# Side chains at an interface: a minibinder for an OmpA family protein

Our target was an OmpA family protein from a Deltaproteobacteria bacterium.

Target sequence: MPIGLSAHLREGDAAPGSRATGGRGARGCRARAGQPVTAVVYFDVGSSVIGDDGQRELRWFIQRIQPYPQAVILVQGFADSTGAEAKNRTLSEDRAKAVAGFLGAQGISSSRIVTQGYGTESPAAANATVQGRSRNRRVEVTVQ

Starting binder: MSFRIKRKTLRKIMKLIKYFQEQGNDEAMELVLDFLQKNKDEPNEEKFEKKFEKILKKIKKKER

Structure prediction before any mutation:
């Protein structure tokens, strides 16, 4: 007797009223069964400093990975397309290292942290817009 | 133009690390993780792939 998941799809109608508030915008980390746990930290132009929102995001990420104490954490840094390519590679690497440093200060062993800077590769949004560039100035933190 | 591990390839390697960890094969998991840490900045893609193949063969021998 197969029990399909189609009987559980009732959440599609909650869009109008529940989307009017901006109270949920600070949370970027989600844990799902069989899916990676992910957080995103955003940066100002030319900066690798983790702001207050970024620190809160990372603390929530650390809390979410508590069940996985041996997990290997991937820290990928990115830049928007402004400026020289070599500078953007260095900036993306510095961003990844800054986040890895924060995680290390919170007690996560550096042997479990892999950092990689990608410069302007793999943009999250269009570099042609101010909003798109702000979305690209980021570090993605992932546990599989 | 230097090689960087594509995001897709990095995801595959991370899944392999998780696979060995779930199998209780900590030795294999550590070998893949150590390889990744030492070679993520290797500028030559073919050299990276050859080294990775050697690691996988080493793991296969130990599982026998």
């Amino acid at each position: 007797m197969p029990i399909g998941l189609s009987a559980h799809l009732r959440e599609g109608d909650a869009a109008p009223g529940s989307r009017a508030t901006g109270g949920r915008g600070a949370r970027g980390c989600r844990a799902r069964a069989g899916q990676p746990v992910t957080a995103v930290v955003y940066f100002d132009v030319g900066s690798s400093v983790i702001g207050d929102d970024g620190q809160r995001e990372l603390r929530w990420f650390i809390q979410r990975i508590q069940p996985y104490p041996q997990a290997v954490i991937l820290v990928q840094g990115f830049a928007d397309s402004t400026g020289a390519e070599a500078k953007n590679r260095t900036l993306s690497e510095d961003r990844a290292k800054a986040v890895a440093g924060f995680l290390g200060a919170q007690g996560i062993s550096s042997s479990r942290i892999v950092t990689q800077g990608y410069g302007t590769e793999s943009p999250a949004a269009a570099n042609a817009t101010v909003q798109g560039r702000s979305r690209n100035r980021r570090v993605e933190v992932t546990v599989q | 133009m230097s090689f960087r591990i594509k995001r897709k390839t990095l995801r595959k390697i991370m899944k392999l690390i998780k696979y060995f960890q779930e199998q209780g094969n900590d030795e294999a998991m550590e070998l893949v993780l150590d390889f990744l840490q030492k070679n993520k900045d290797e500028p030559n893609e073919e050299k990276f792939e050859k080294k990775f193949e050697k690691i996988l063969k080493k793991i296969k021998k130990k599982e026998r």

Nobody measured binding here; every structure and outcome came from a computational prediction.

## 1. Q21F/M29W/L36Y

We began with three aromatic substitutions. The binder's Gln21 had hydrogen-bonded to the backbone of target Gln70, Met29 had grazed target Arg112, and Leu36 had rested on target Val114.

Under this candidate, interaction with the target was predicted to be strongly disfavoured. No reliable binding arrangement emerged. The rings may have been too bulky, but we could not single one out.

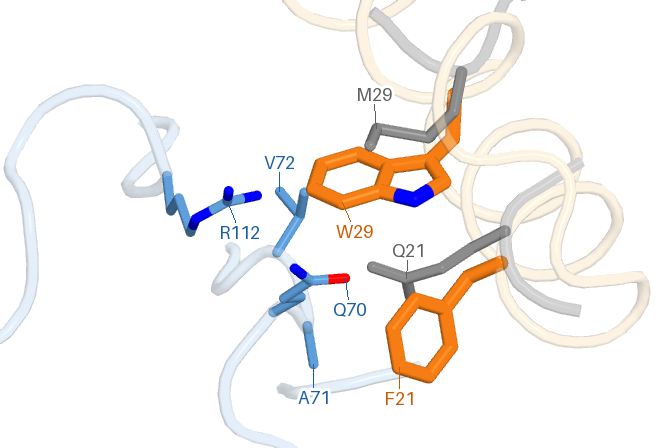
Q21F and M29W near target Gln70, Val72 and Arg112, with old side chains gray, new ones orange and target residues blue. Throughout, dashed lines are the polar contacts of just the one model drawn; the description keeps to bonds found in a majority of the models.

## 2. K18A/E22Q/Q37K

In the starting binder, Lys18 had leaned on target Gln144 and bonded to its backbone, Glu22 had no stable partner, and Gln37 had hydrogen-bonded to the backbone of target Ser111 and Ile113.

The prediction was that this candidate might well bind more tightly than the start, and it became the current lead. Lys37 kept both backbone partners, added target Ser110 and lay against target Val114. Lysine's long chain and charged tip plausibly suited those backbone carbonyls, though the substitutions were never separated. Ala18 hardly reached the target, and binder Glu30 lost its salt bridge to target Arg112.

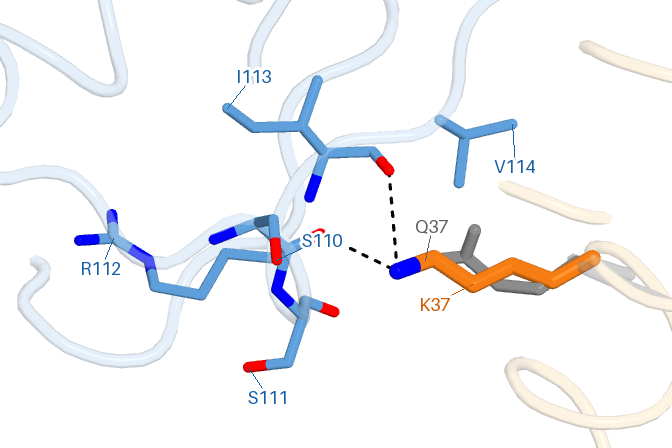
Q37K beside target residues Ser110 to Val114.

## 3. K6Q/L10V/L33N

Binder Lys6 had only brushed target Tyr118. Leu10, though, had nestled against target Leu74, Gln116 and Tyr118, and Leu33 against target Val72.

Predicted affinity fell far below the current lead's, and the binder could not be placed with confidence. Shortening one leucine and making another polar probably weakened the hydrophobic contact.

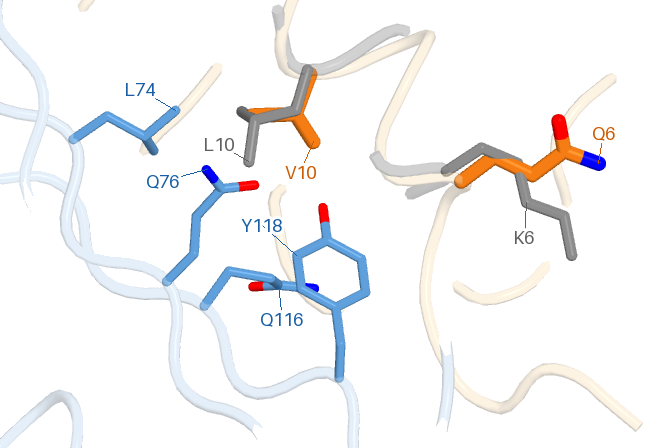
L10V and K6Q laid onto the earlier pose, with target Leu74, Gln116 and Tyr118.

## 4. I5W/K40L

Binder Ile5 had touched target Gln116 and made a backbone hydrogen bond to target Tyr118. Lys40 had hydrogen-bonded to target Gln116 and the backbone of target Thr115.

Interaction was computed to be heavily disfavoured. The binder shifted, Trp5 found no lasting contact, and Leu40 simply lay on target Val114. Losing hydrogen bonds at both positions likely mattered; a leucine side chain cannot donate any.

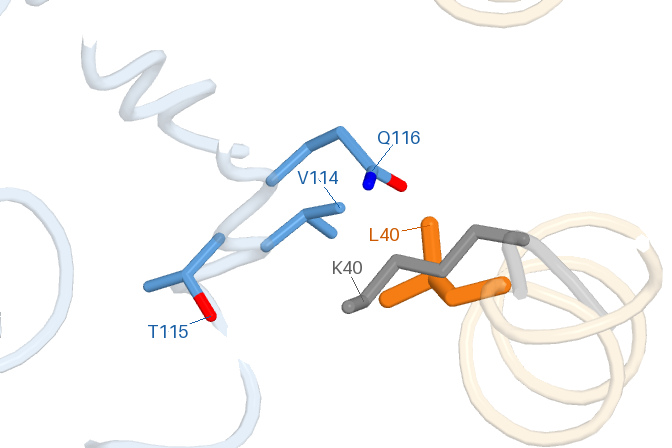
K40L beside target Val114, Thr115 and Gln116, with the old binder laid onto the new pose.

## 5. R7N/Q21M

Now consider binder Arg7. It had lain against target Phe78, Tyr118 and Ser122 and formed a salt bridge with target Glu140, despite the positive target Arg138 nearby. Gln21 had bonded to the backbone of target Gln70.

This candidate was expected to bind less tightly than the current lead. In a shifted pose, Asn7 hydrogen-bonded to target Gln76 and Ser122 and kept Tyr118, while Met21 rested on target Gln70 and Ala71. These contacts apparently did not make up for the lost salt bridge, Phe78 contact and backbone bond.

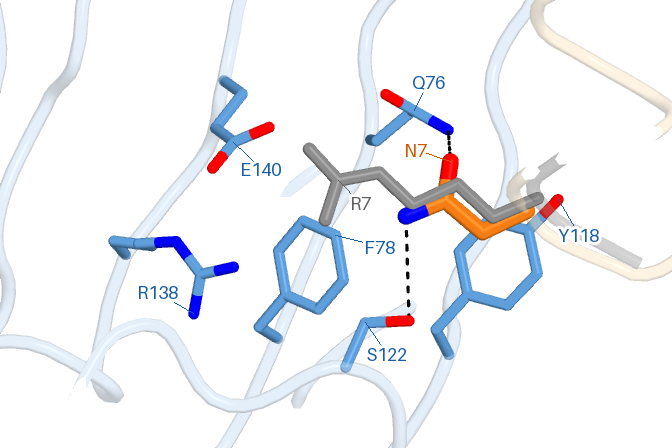
R7N among target Gln76, Phe78, Tyr118, Ser122 and Glu140.

## 6. R4L/R7Q/K40T

Binder Arg4 had touched target Arg89, a like charge, along with Gln116 and Tyr118, and had paired with target Glu121. Arg7 had paired with target Glu140, and Lys40 had bonded to target Thr115 and Gln116.

Modelled affinity was greatly diminished. Leu4 and Gln7 kept some packing but neither salt bridge, and Thr40 scarcely reached the target. With three long, positive side chains gone together, the cost could have been shared.

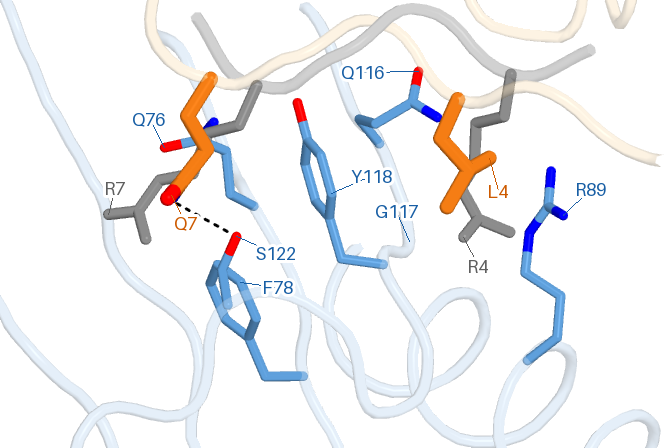
R7Q and R4L with target Phe78, Arg89, Tyr118 and Ser122.

## 7. R7Y/D26G/K40E

Binder Arg7 had spanned the target's aromatic patch to Glu140, Asp26 had no regular partner, and Lys40 had bonded to target Thr115 and Gln116.

The prediction strongly disfavoured this interaction. Tyr7 covered target Phe78 and Tyr118 and even hydrogen-bonded to Glu140, but the binder moved and its Ile5, Leu10 and Leu36 each lost a contact. Glu40 probably hurt, since a carboxylate cannot donate a hydrogen bond to a backbone carbonyl. Gly26 may also have loosened the second helix.

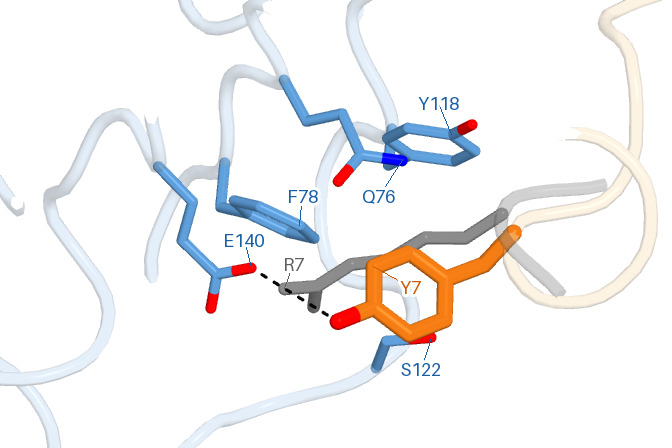
R7Y with target Phe78, Tyr118 and Glu140, the old binder laid onto the new pose.

## 8. M14K/Q21K/K37S

Binder Met14 had covered target Val72 and Leu74, Gln21 had bonded to the backbone of target Gln70, and Lys37 to that of target Ser110, Ser111 and Ile113.

This candidate was predicted to bind far less tightly than the current lead, and it yielded no trustworthy pose. A charge on a greasy patch is usually costly, and serine was probably too short for lysine's partners.

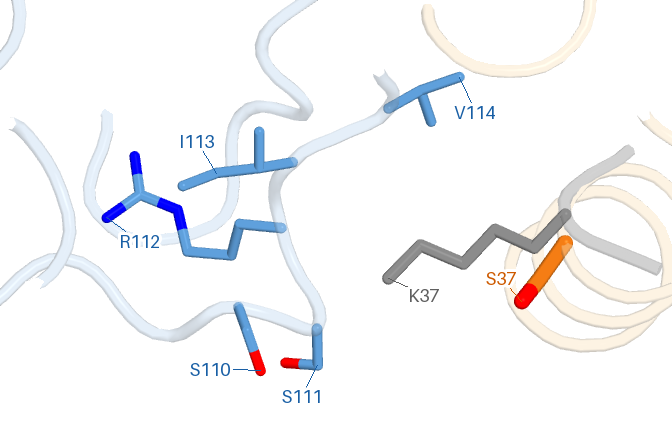
K37S laid onto the earlier pose, beside target Ser110 to Val114.

## 9. R4K/K6V/D41W

Binder Arg4 had contacted target Arg89, Gln116, Tyr118 and Glu121. Lys6 had skimmed target Tyr118, and Asp41 target Gln116.

Computed affinity dropped sharply. Lys4 only just reached target Glu121, and Val6 stayed peripheral. Trp41 settled on target Glu93, which also paired with binder Lys40, but binder Ile5, Leu10 and Lys37 each lost a contact. The new contacts seemed a poor exchange for the old.

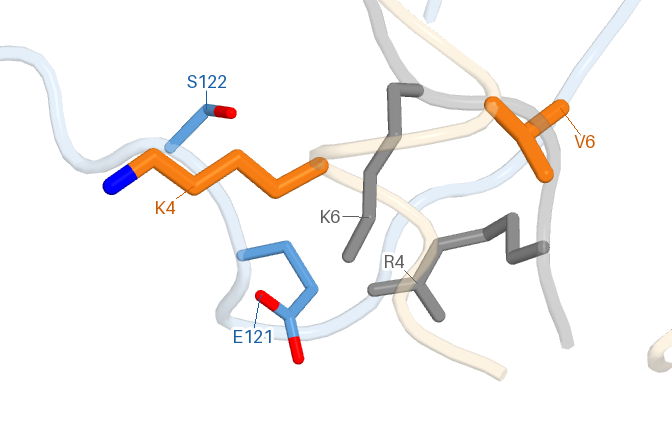
R4K and K6V near target Glu121 and Ser122, with the old binder laid onto the new pose.

## 10. R7E/M14Q/I17V

All three positions lay in the binder's first helix. Arg7 had paired with target Glu140, Met14 had covered target Val72 and Leu74, and Ile17 had touched Val72.

Interaction was predicted to be severely disfavoured, with no dependable pose. Glu7 would have faced a like charge, while Gln14 and Val17 would have offered less hydrophobic surface. Either problem might have sufficed.

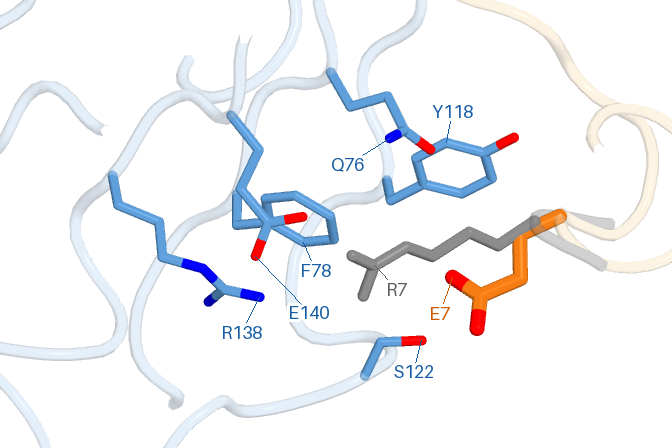
R7E laid onto the earlier pose, near target Phe78, Tyr118, Arg138 and Glu140.

## 11. R4L/I5L/L10I

Binder Arg4, Ile5 and Leu10 had all met target Gln116 and Tyr118. Arg4 had also reached target Arg89 and Glu121, and Leu10 target Leu74.

By prediction, this candidate might well bind about as tightly as the current lead, which stayed in place. The pose shifted, but Leu4 touched target Tyr118, Leu5 kept the backbone bond to it, and Ile10 held target Leu74. So Arg4's salt bridge looked dispensable, perhaps because repulsion from target Arg89 had offset it.

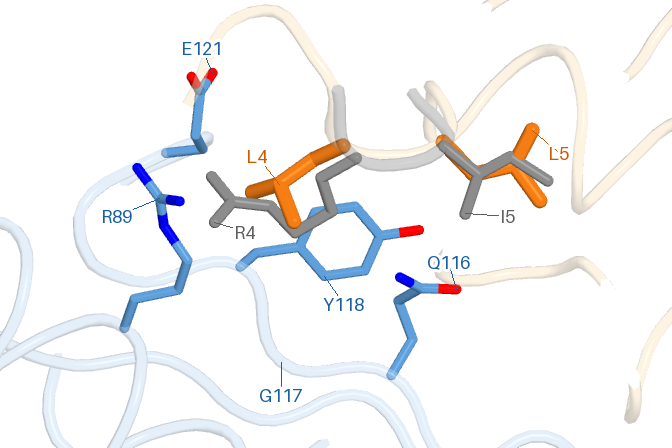
R4L and I5L with target Arg89, Gln116, Tyr118 and Glu121.

## 12. R4E/R7I/L36Q

Binder Arg4 and Arg7 had formed salt bridges with target Glu121 and Glu140, respectively, and Leu36 had sat on target Val114.

Predicted affinity was much reduced. The binder slid, Glu4 had no consistent contact, Ile7 kept only target Tyr118, and Gln36 left target Val114. Binder Ile5 also lost its backbone bond. Several anchors appeared to have failed together.

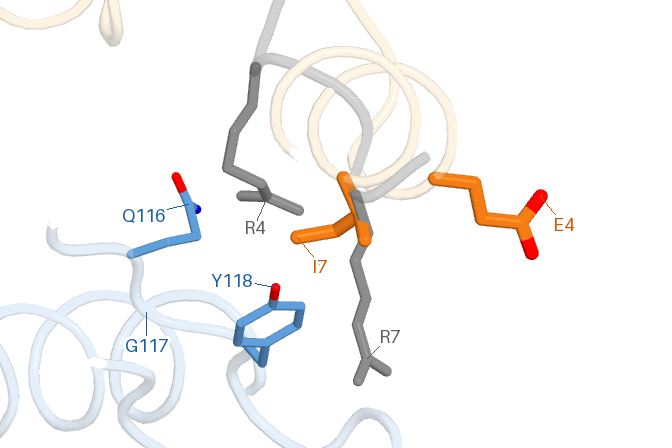
R7I and R4E near target Gln116, Gly117 and Tyr118, with the old binder laid onto the new pose.

## 13. R4P/E45N

Binder Arg4, in the opening loop, had lain across target Gln116 and Tyr118, between repulsion from Arg89 and attraction to Glu121. Glu45, in the third helix, had no persistent target contact.

Under this candidate, interaction was predicted to be favoured, and it became the current lead. Pro4 rested on target Tyr118, while Asn45 stayed clear of the interface. Proline may have stiffened the loop while relieving the repulsion, although we could not exclude a contribution from Asn45.

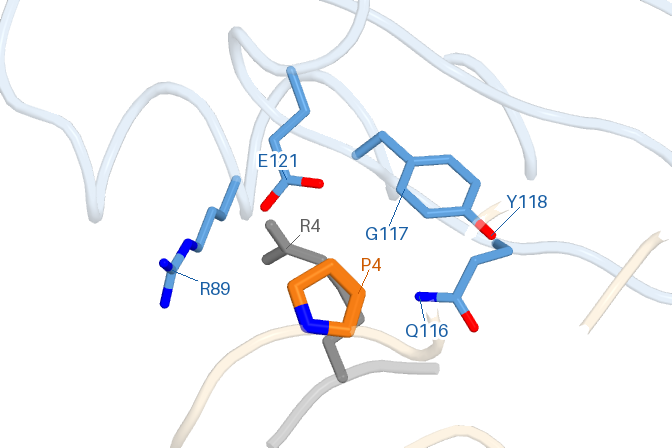
R4P with target Arg89, Tyr118 and Glu121.

## 14. S2L/R11F/L31E

Binder Ser2 had made a backbone hydrogen bond to target Arg89, Arg11 had just grazed target Gln144, and Leu31 had no settled target contact.

This candidate was expected to bind less tightly than the current lead. Phe11 reached target Leu74, but the pose moved and Leu2 lost the backbone bond. That loss may have mattered, or Glu31, still away from the target, may have unsettled the binder's fold.

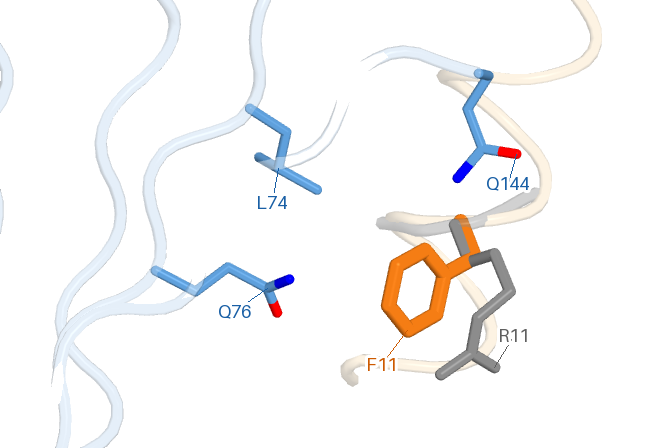
R11F near target Leu74, Gln76 and Gln144, with the old binder laid onto the new pose.

## 15. L10I/R11F/K15R

Binder Leu10 had fitted against target Leu74, Gln116 and Tyr118, while Arg11 and Lys15 had been in faint contact with target Gln144.

Modelled affinity fell a long way. Ile10 and Phe11 both touched target Leu74, and Arg15 remained marginal. The binder shifted and its Ile5 lost the backbone bond to target Tyr118. Remember that candidate 11 had tolerated Ile10 with that bond intact, so the combination was the likelier problem.

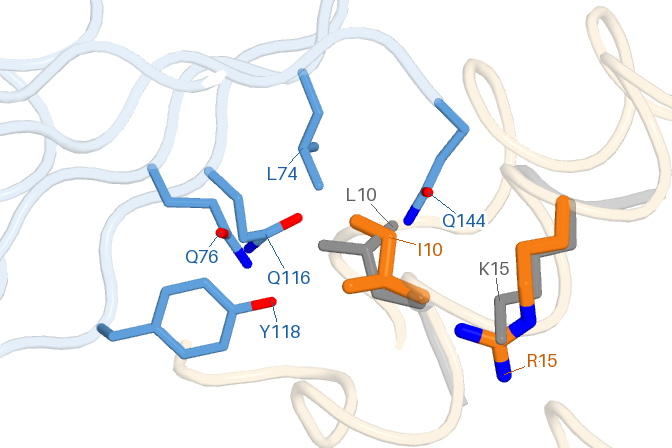
L10I and K15R with target Leu74, Gln116, Tyr118 and Gln144.

## 16. F3P/P43I/K47E

Binder Phe3 had only brushed target Arg89, and neither Pro43 nor Lys47 had made a lasting target contact.

Interaction was computed to be favoured, making this the current lead. The new residues added no contacts themselves, yet binder Glu30 regained its salt bridge to target Arg112, and Lys40 hydrogen-bonded to target Gln116. Perhaps the binder's shape had changed subtly; local contacts did not explain the gain.

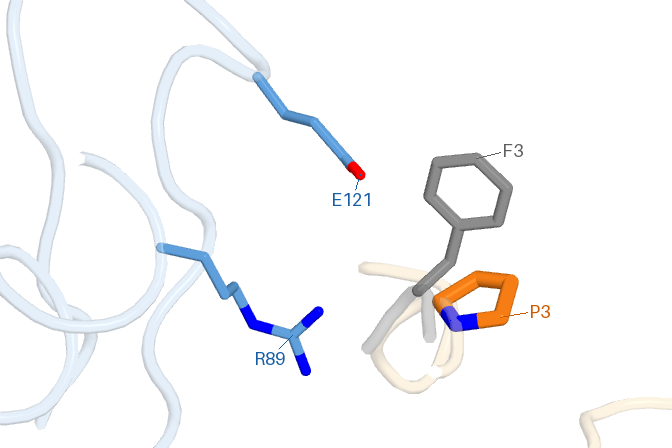
F3P near target Arg89 and Glu121.

## 17. R11F/I13V/K15R

Binder Arg11 had skimmed target Gln144, Lys15 now rested against it, and Ile13 had no stable target partner.

This candidate was predicted to bind about as tightly as the current lead, which we kept. Phe11 touched target Leu74 and Arg15 held target Gln144, but binder Ile5, Glu30 and Lys40 each lost a contact. Gains and losses seemed to cancel, suggesting that Phe11 and Arg15 alone had not caused candidate 15's decline.

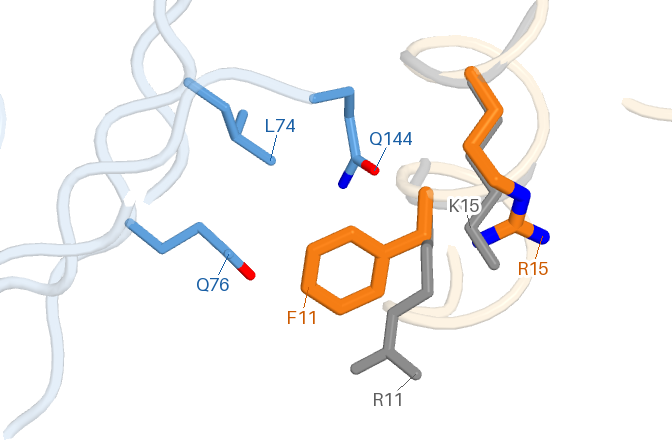
K15R and R11F with target Leu74, Gln76 and Gln144.

## 18. L10G/A18R/E30N

Binder Leu10 had met target Leu74, Gln116 and Tyr118, Ala18 had hardly reached target Gln144, and Glu30 had paired with target Arg112.

Predicted affinity was far lower, and the binder docked differently. Gly10 made almost no contact, and Asn30 landed on target Gln144. Notice that Arg18 took over Arg7's site at target Phe78, Tyr118 and Glu140. That site evidently attracted arginine, and removing Leu10's side chain probably helped free the binder to move.

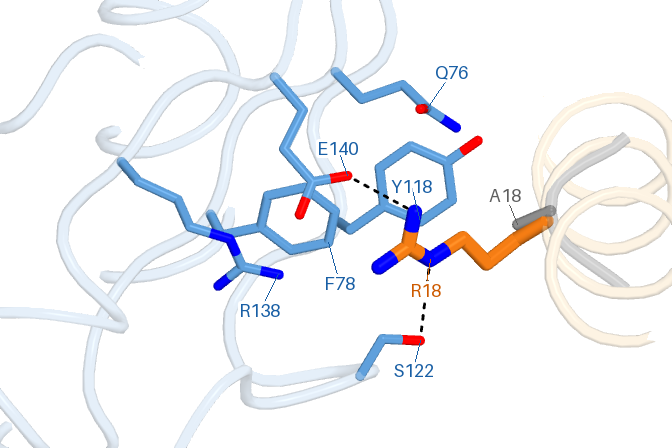
A18R among target Phe78, Tyr118, Ser122 and Glu140, with the old binder laid onto the new pose.

## What this target wanted

Candidate 16 was best overall, carrying K18A/E22Q/Q37K, R4P/E45N and F3P/P43I/K47E. Its interface was modelled with confidence, and it was predicted to bind far better than the start.

Final binder: MSPPIKRKTLRKIMKLIAYFQQQGNDEAMELVLDFLKKNKDEINNEEFEKKFEKILKKIKKKER

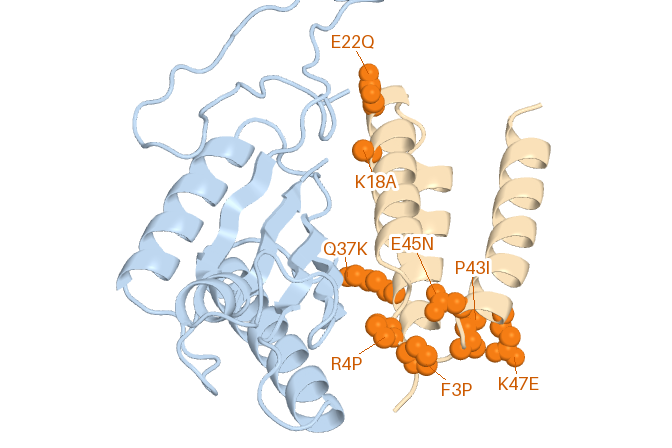
The final complex, with the target pale blue, the binder pale orange and side chains that differ from the start as orange spheres.

So what did the predictions favour? Substitutions always came in groups, which makes these lessons inferences. Binder position 7 suited arginine, lying along target Phe78 and Tyr118 to reach Glu140; every candidate that replaced it fared worse. Hydrophobic residues at binder positions 10, 14, 17, 33 and 36 covered target Val72, Leu74 and Val114. Lysines at binder positions 37 and 40, and glutamine at 21, supplied hydrogen bonds to the target's backbone. The opening loop did well with proline at 4, an aliphatic residue at 5, and backbone bonds to target Arg89 and Tyr118.

The predictions argued against shrinking those hydrophobic residues or making them polar, replacing either lysine, or putting bulky aromatics at binder positions 5 and 36. Above all, new contacts seldom paid when established ones were lost along the way.